Q: The target is a bacterial PhoU family protein of the phosphate signaling complex: MRNKFDEQLDHLNDEMVEMGNLCEQVISGAINITIADHDDNKVQEVLDIDAEIDRKEREIENICMKLLLRQQPVARDLRLISSALKMISDMERIGDQAADIVELSKYVKTVKSNTNKLRRNVQGSY

The starting minibinder is: RRRLRRALRALAQQLFRLLKRFAQFLGGGGSSDEVEEAYDAYPERARDDDDDDDDDGVERLVEELRFALRLLREAIRVVQARA

Structure prediction before any mutation:
Amino acid sequence: MRNKFDEQLDHLNDEMVEMGNLCEQVISGAINITIADHDDNKVQEVLDIDAEIDRKEREIENICMKLLLRQQPVARDLRLISSALKMISDMERIGDQAADIVELSKYVKTVKSNTNKLRRNVQGSY
Amino acid sequence: RRRLRRALRALAQQLFRLLKRFAQFLGGGGSSDEVEEAYDAYPERARDDDDDDDDDGVERLVEELRFALRLLREAIRVVQARA
């Protein structure tokens, strides 16, 4: 059992867990902003998490490259590393989509509020 | 509104794809079966709700996202426990 290879696999798993946690947080934040009143602080929190996801993706790519180049992986390990690379790509896209959602929710809520105000002021009795 | 609903649907689809990849990452072990089952069920629920009527859609998409989010938390816990 190669101690150095196992250490890098453990490191990969730890970083995957952390990136998964960031992904969960960014989705939860986007959902909350969709159903709640506008809050600029909450929007910025989601955008910050998205940026952290981008950084974590690059860190995990580096771990995967180290495993591939220096550790002589066998077929099972290659499948694990390949799955990790696909997962971080999907998580990064989720971060981007969550950022898009919070930007859309900001503008949609503002437009609705103004429309309701104008309608009430113009509405005459009949 | 319509763009928001479309964006939420796209997020849900991507999240269920991620869940499928978590199952593959785990190597098809026991805990991953629940995640894979949810992925297989998602397209059918989105299309096949009797209401067929994702017309009011945002609240239903939010509930779908919350469900998938629980599955994501479980998948993360399984990966963490394997380490």

Every structure and effect discussed here is a computed prediction, with no measurements behind it.

The first design changes binder leucine 11 to asparagine. The leucine rests against target Ile94 and Ile101. What happens?

A: The replacement is expected to reduce affinity sharply, and no reliable bound structure emerges. A polar amide probably cannot stand in for leucine against these hydrophobic side chains. The starting binder remains the baseline.

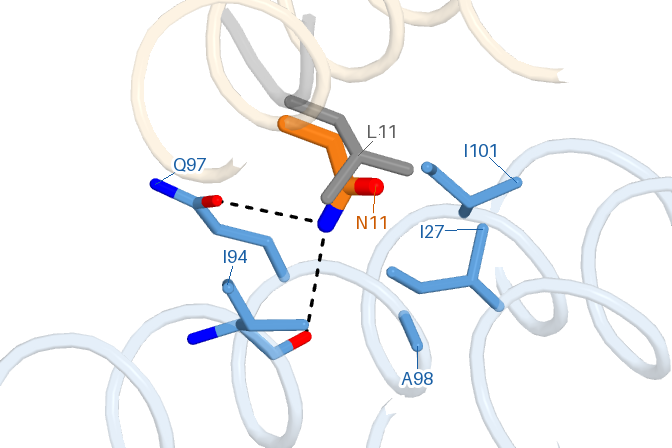
Binder leucine 11 (gray) to asparagine (orange), with target residues including Ile94 and Ile101 in blue. In every panel, a dashed line is a polar contact in that particular model; the discussion ignores those that don't recur across predictions.

Q: What about aspartate 55 to arginine, in the binder's third helix? The aspartate has no lasting contact with the target.

A: The predicted effect is neutral. Arginine finds no stable partner either, which may be why reversing the charge matters so little.

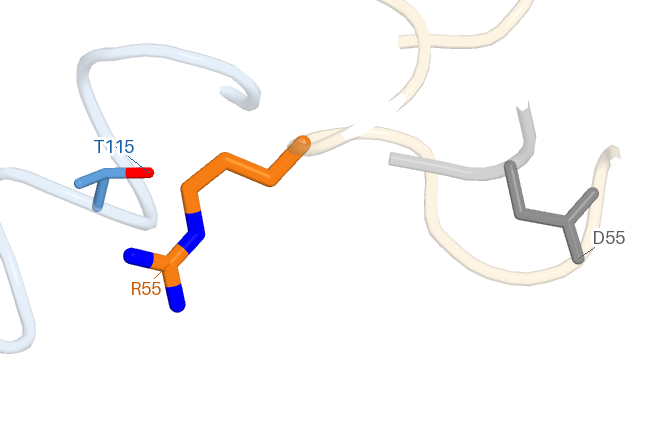
Binder aspartate 55 to arginine, with the old binder overlaid on the new pose and target Thr115 shown.

Q: And alanine 83 to glycine? This terminal residue grazes target Asn13 and Asp14.

A: Predicted affinity holds steady. Glycine still brushes Asn13, while binder Arg3 meets target Leu104 and the backbone of binder Val79 hydrogen bonds to Asn13. The lost methyl group appears dispensable.

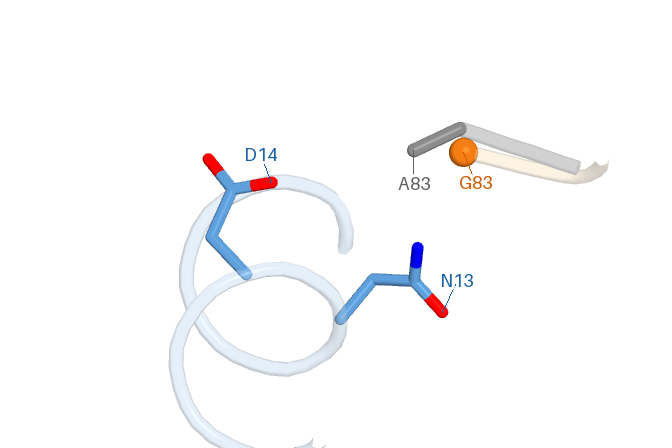
Binder alanine 83 to glycine, beside target Asn13 and Asp14.

Q: In the binder's first helix, Leu4 skims target Thr34, Ile101, Leu104 and Ser105, and Arg17 lies against target Asp90. What comes of leucine 4 to glutamine with arginine 17 to proline?

A: The predicted effect is strongly negative, and the binder's placement becomes uncertain. Proline lacks the backbone hydrogen that helices use for bonding, so it is a plausible cause, though the glutamine may contribute.

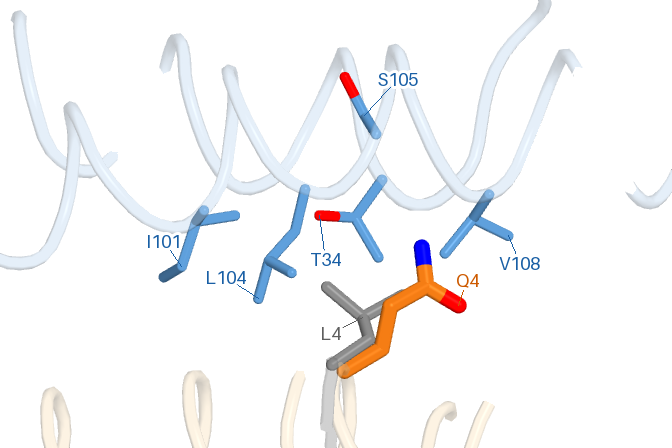
Binder leucine 4 to glutamine, near target Thr34, Ile101 and Leu104.

Q: Suppose leucine 11 to asparagine is paired with glutamine 80 to alanine. The leucine touches target Ile94 and Ile101, and the glutamine touches target Val17.

A: This design is expected to reduce affinity. It yields no dependable complex, and the likely trouble is again a polar group facing the target's isoleucines.

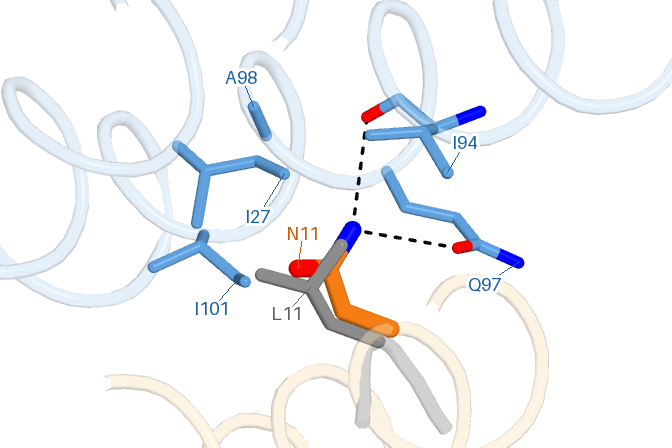
Binder leucine 11 to asparagine, among target Ile27, Ile94 and Ile101.

Q: How about valine 62 to methionine and glutamine 80 to leucine, both in the third helix? The valine meets target Ile31 and Ile35, the glutamine target Val17.

A: A large loss of affinity is predicted. There is no trustworthy structure to explain it or to separate the replacements, although both new side chains are hydrophobic, like their would-be partners.

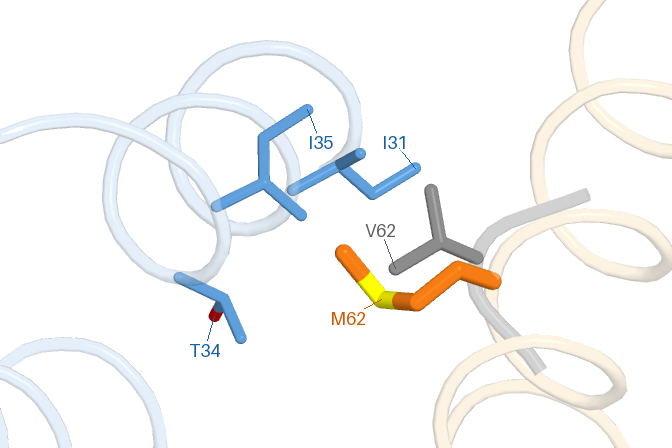
Binder valine 62 to methionine, with target Ile31, Thr34 and Ile35.

Q: The next design combines arginine 21 to histidine, leucine 69 to tyrosine and isoleucine 76 to valine. What do the old residues touch, and how does it fare?

A: Binder Arg21 forms a salt bridge with target Asp90 and lies against target Met87 and the similarly charged Lys86. Binder Leu69 covers target Glu24, Ile27 and Ser28, and Ile76 covers target Val17, Gly20 and Asn21.

Affinity is expected to stay about the same. Histidine hydrogen bonds to Asp90 and touches Lys86 without the charge conflict, tyrosine keeps leucine's partners, and valine lets go of Asn21. Binder Arg73 loses its salt bridge to target Glu24, so gains and losses may cancel.

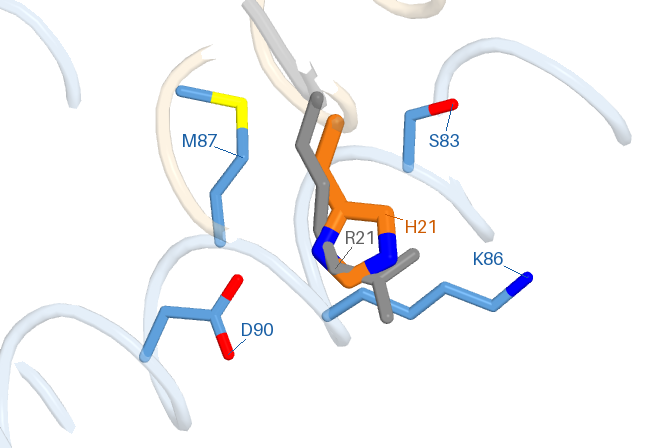
Binder arginine 21 to histidine, near target Lys86, Met87 and Asp90.

Q: What of leucine 4 to isoleucine, arginine 17 to tyrosine and leucine 69 to aspartate? Binder Leu4 only skims the target, Arg17 meets target Asp90, and Leu69 covers target Glu24, Ile27 and Ser28.

A: The predicted effect is negative, with no clear binding arrangement. Aspartate would put a negative charge beside Glu24 and take hydrophobic cover from Ile27, but the other replacements could share the blame.

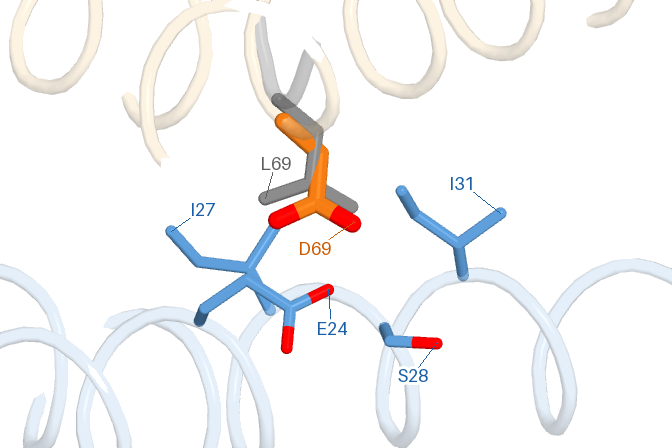
Binder leucine 69 to aspartate, facing target Glu24, Ile27 and Ser28.

Q: Then come leucine 18 to tyrosine, phenylalanine 25 to tyrosine and leucine 69 to isoleucine. Binder Leu18 contacts target Met87, Asp90, Met91 and Ile94, Phe25 contacts target Leu80, Ser83, Ala84 and Met87, and Leu69 sits as before. What is the result?

A: Little change in affinity is expected. Both tyrosines keep the old contacts. Tyr18 adds target Cys23, while Tyr25 adds target Met16 and a hydrogen bond to target Asn13. Ile69 loses target Ser28. There seems to be room for the larger side chains, with no net benefit in this combination.

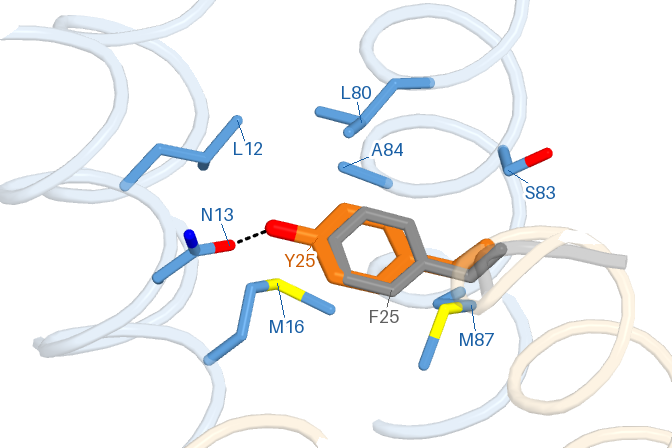
Binder phenylalanine 25 to tyrosine, with target Asn13, Met16, Leu80 and Met87.

Q: And phenylalanine 22 to tyrosine alone? This first-helix ring leans on target Met87.

A: It is expected to enhance affinity, and this design becomes the baseline. Tyr22 keeps Met87 and also reaches target Met91. Methionines pack well against aromatic rings, so fuller coverage of the pair is the likely reason.

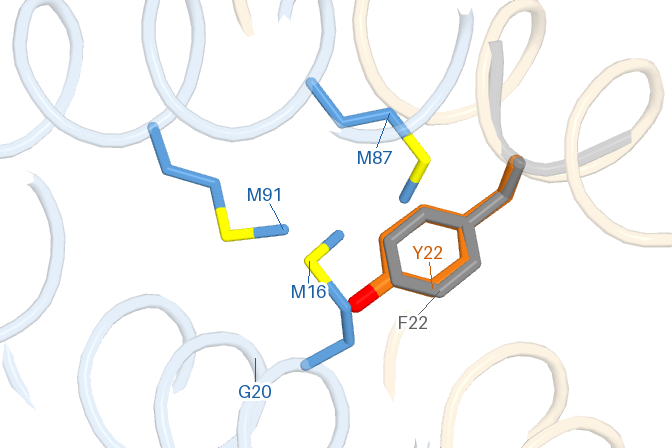
Binder phenylalanine 22 to tyrosine, beside target Met87 and Met91.

Q: On that baseline, what does phenylalanine 25 to tyrosine do? The phenylalanine now touches target Met16, Leu80, Ser83, Ala84 and Met87.

A: The predicted effect is negligible, so Phe25 stays. Tyrosine gains a hydrogen bond to target Asn13 but gives up Met16, perhaps an even trade.

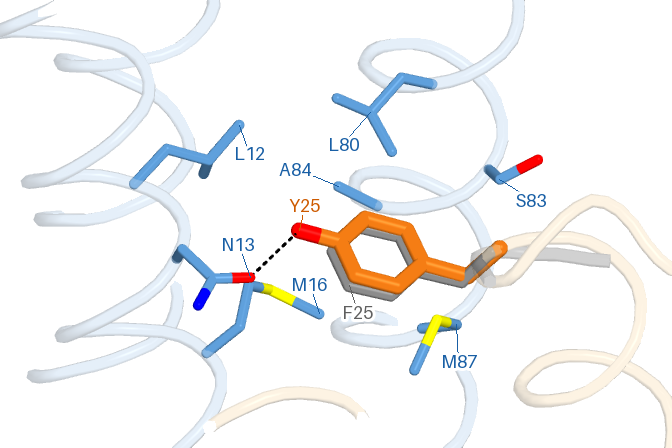
Binder phenylalanine 25 to tyrosine, near target Asn13, Met16, Ser83 and Ala84.

Q: In the binder's third helix, Leu72 rests on target Glu24. What about leucine 72 to phenylalanine?

A: That is expected to reduce affinity greatly. The ring contacts target Gly20 and Cys23 instead, while binder Tyr22 loses target Met91 and binder Phe25 loses target Met16. The added bulk may disturb the way the neighboring helix sits.

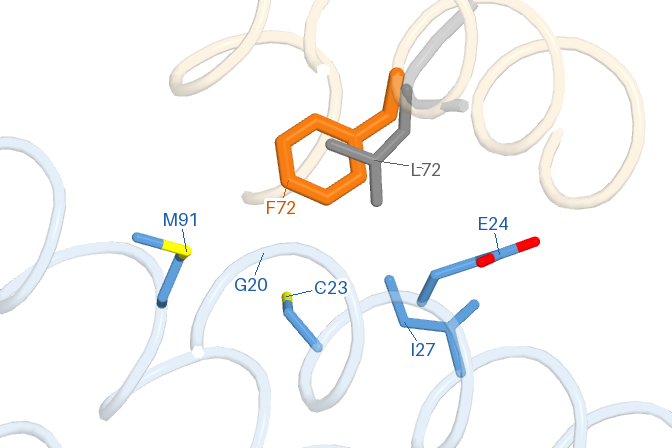
Binder leucine 72 to phenylalanine, with target Gly20, Cys23, Glu24 and Met91.

Q: What if leucine 11 to asparagine accompanies arginine 21 to histidine? Here the leucine touches target Ile27, Ile94 and Ile101, and the arginine target Lys86, Met87 and Asp90.

A: The predicted effect is heavily negative. Asn11 touches target Gln97 and Ile101 but loses Ile27 and Ile94, while His21 hydrogen bonds to Asp90. Binder Ala7 also parts from Ile101, and Tyr22 from target Met91. Since the asparagine is unfavorable alone, lost hydrophobic packing is the likelier cause.

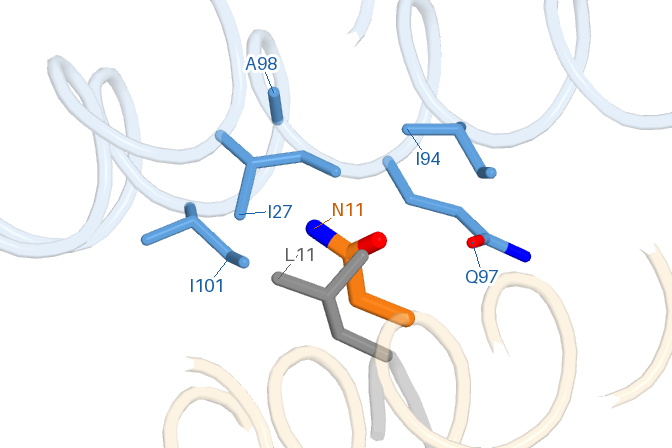
Binder leucine 11 to asparagine, near target Ile27, Ile94, Gln97 and Ile101.

Q: How do leucine 69 to tryptophan and isoleucine 76 to leucine fare? The old leucine meets target Glu24, Ile27 and Ser28, the isoleucine target Gly20 and Asn21.

A: Predicted affinity falls steeply, and the binder cannot be placed reliably. Tryptophan may be too large even where tyrosine fits, or position 76 may prefer the branching shared by isoleucine and valine.

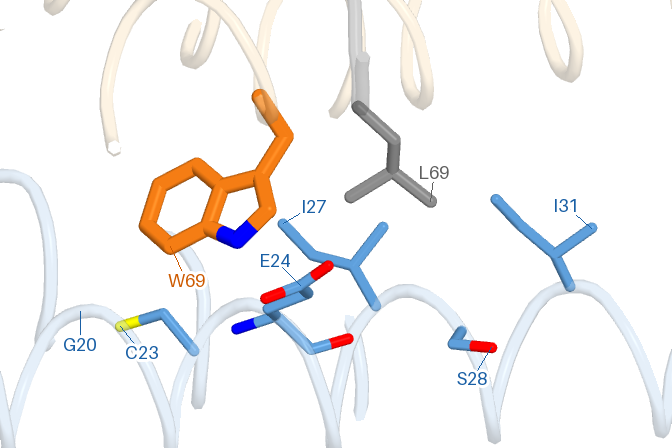
Binder leucine 69 to tryptophan, facing target Glu24, Ile27 and Ser28.

Q: And alanine 10 to serine, where the first helix just brushes target Gln97?

A: No appreciable change in affinity is expected. Serine makes the same glancing contact, as might be expected at the edge of an interface. Binder Gln14 loses a hydrogen bond to target Asp90, apparently at little cost.

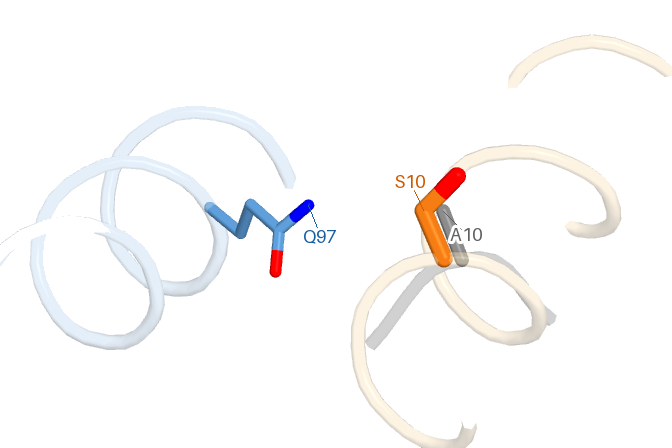
Binder alanine 10 to serine, beside target Gln97.

Q: Binder Ala7 sits against target Ile101, and binder Leu65 against target Ile31. What follows from alanine 7 to proline with leucine 65 to alanine?

A: The pair is expected to reduce affinity substantially, leaving no convincing bound structure. Proline may distort the first helix, and alanine is probably too short to cover Ile31. Either could be responsible.

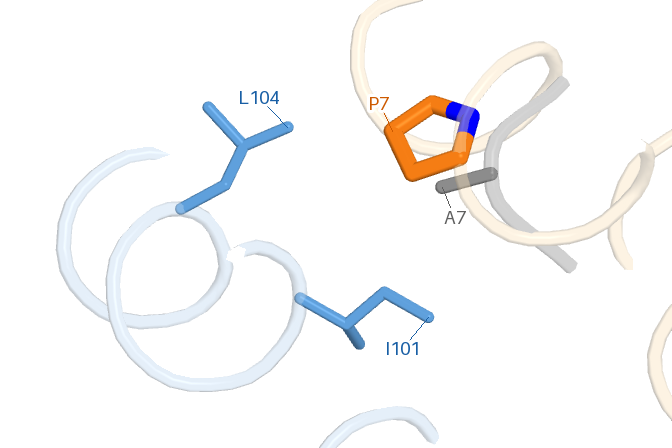
Binder alanine 7 to proline, near target Ile101 and Leu104.

Q: Consider arginine 1 to glutamine, arginine 21 to histidine and phenylalanine 25 to leucine. Binder Arg1 grazes target Val108 and Lys112, Arg21 meets target Lys86, Met87 and Asp90, and Phe25 covers target Met16, Leu80, Ser83, Ala84 and Met87.

A: The predicted effect is positive, and all three join Tyr22 in the baseline. Gln1 has no persistent contact, His21 touches Met87 and hydrogen bonds to Asp90, and Leu25 keeps only Met87. Binder Leu15 gains target Ile94. Removing positive charges near the target's lysines may help, but no single replacement can take the credit, and earlier designs containing His21 show no gain.

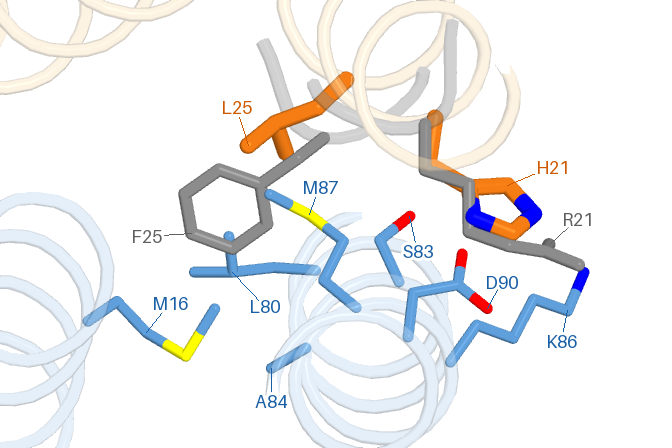
Binder phenylalanine 25 to leucine and arginine 21 to histidine, with target Leu80, Lys86, Met87 and Asp90.

Q: What about glutamine 14 to serine with leucine 25 to tyrosine? The glutamine lies against target Arg93 and Ile94, the leucine against target Met87.

A: Together they are expected to enhance affinity, and both are kept. Ser14 retains Ile94 and hydrogen bonds to target Gln97. Tyr25 spreads over target Leu80, Ser83, Ala84 and Met87 and hydrogen bonds to target Asn13. Restored aromatic packing and the new hydrogen bonds may both contribute, though tyrosine earlier only matches phenylalanine here.

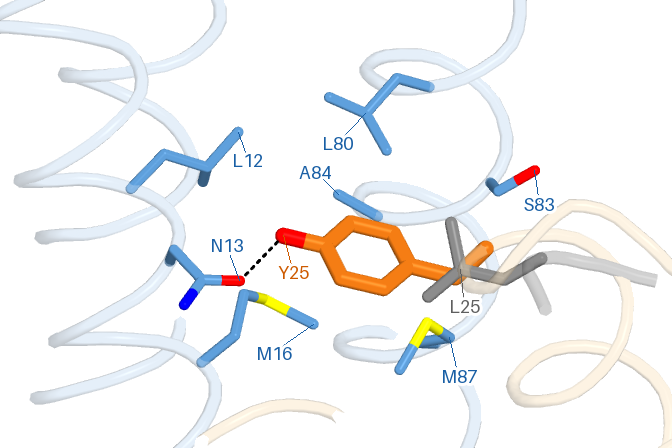
Binder leucine 25 to tyrosine, with target Asn13, Leu80, Ser83, Ala84 and Met87.

Q: Which design is best overall?

A: The one carrying Gln1, Ser14, His21, Tyr22 and Tyr25. Its interface is modelled with confidence, and its predicted affinity is far above that of the starting binder: QRRLRRALRALAQSLFRLLKHYAQYLGGGGSSDEVEEAYDAYPERARDDDDDDDDDGVERLVEELRFALRLLREAIRVVQARA

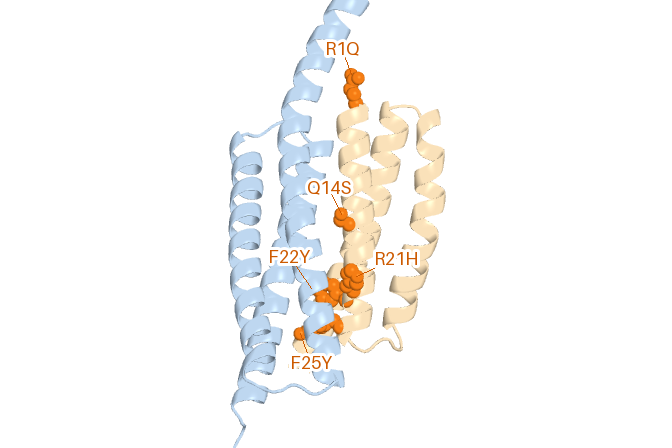
The final complex, with the target pale blue, the binder pale orange and side chains that differ from the start as orange spheres.

Q: So what does this target want from a binder?

A: The predictions favor two helices with well-fitted hydrophobic faces. On the binder's first helix, Ala7, Leu8, Leu11 and Leu15 cover the patch formed by target Ile27, Ile94 and Ile101, while Leu18 and Tyr22 cover target Met87 and Met91. Tyr22 is the only replacement with a predicted benefit on its own. Around this core, the favored design uses uncharged hydrogen bonding groups: Ser14 to target Gln97, His21 to target Asp90 and Tyr25 to target Asn13.

On the third helix, the predictions favor keeping medium-sized aliphatic residues at positions 62, 65, 69, 72 and 76, along the target surface from Gly20 to Ile35. They argue most directly against polar asparagine at binder position 11 and bulky phenylalanine at 72. Prolines in the first helix, aspartate or tryptophan at 69, alanine at 65, and methionine at 62 with leucine at 80 also look best avoided, though that evidence comes only from combined replacements.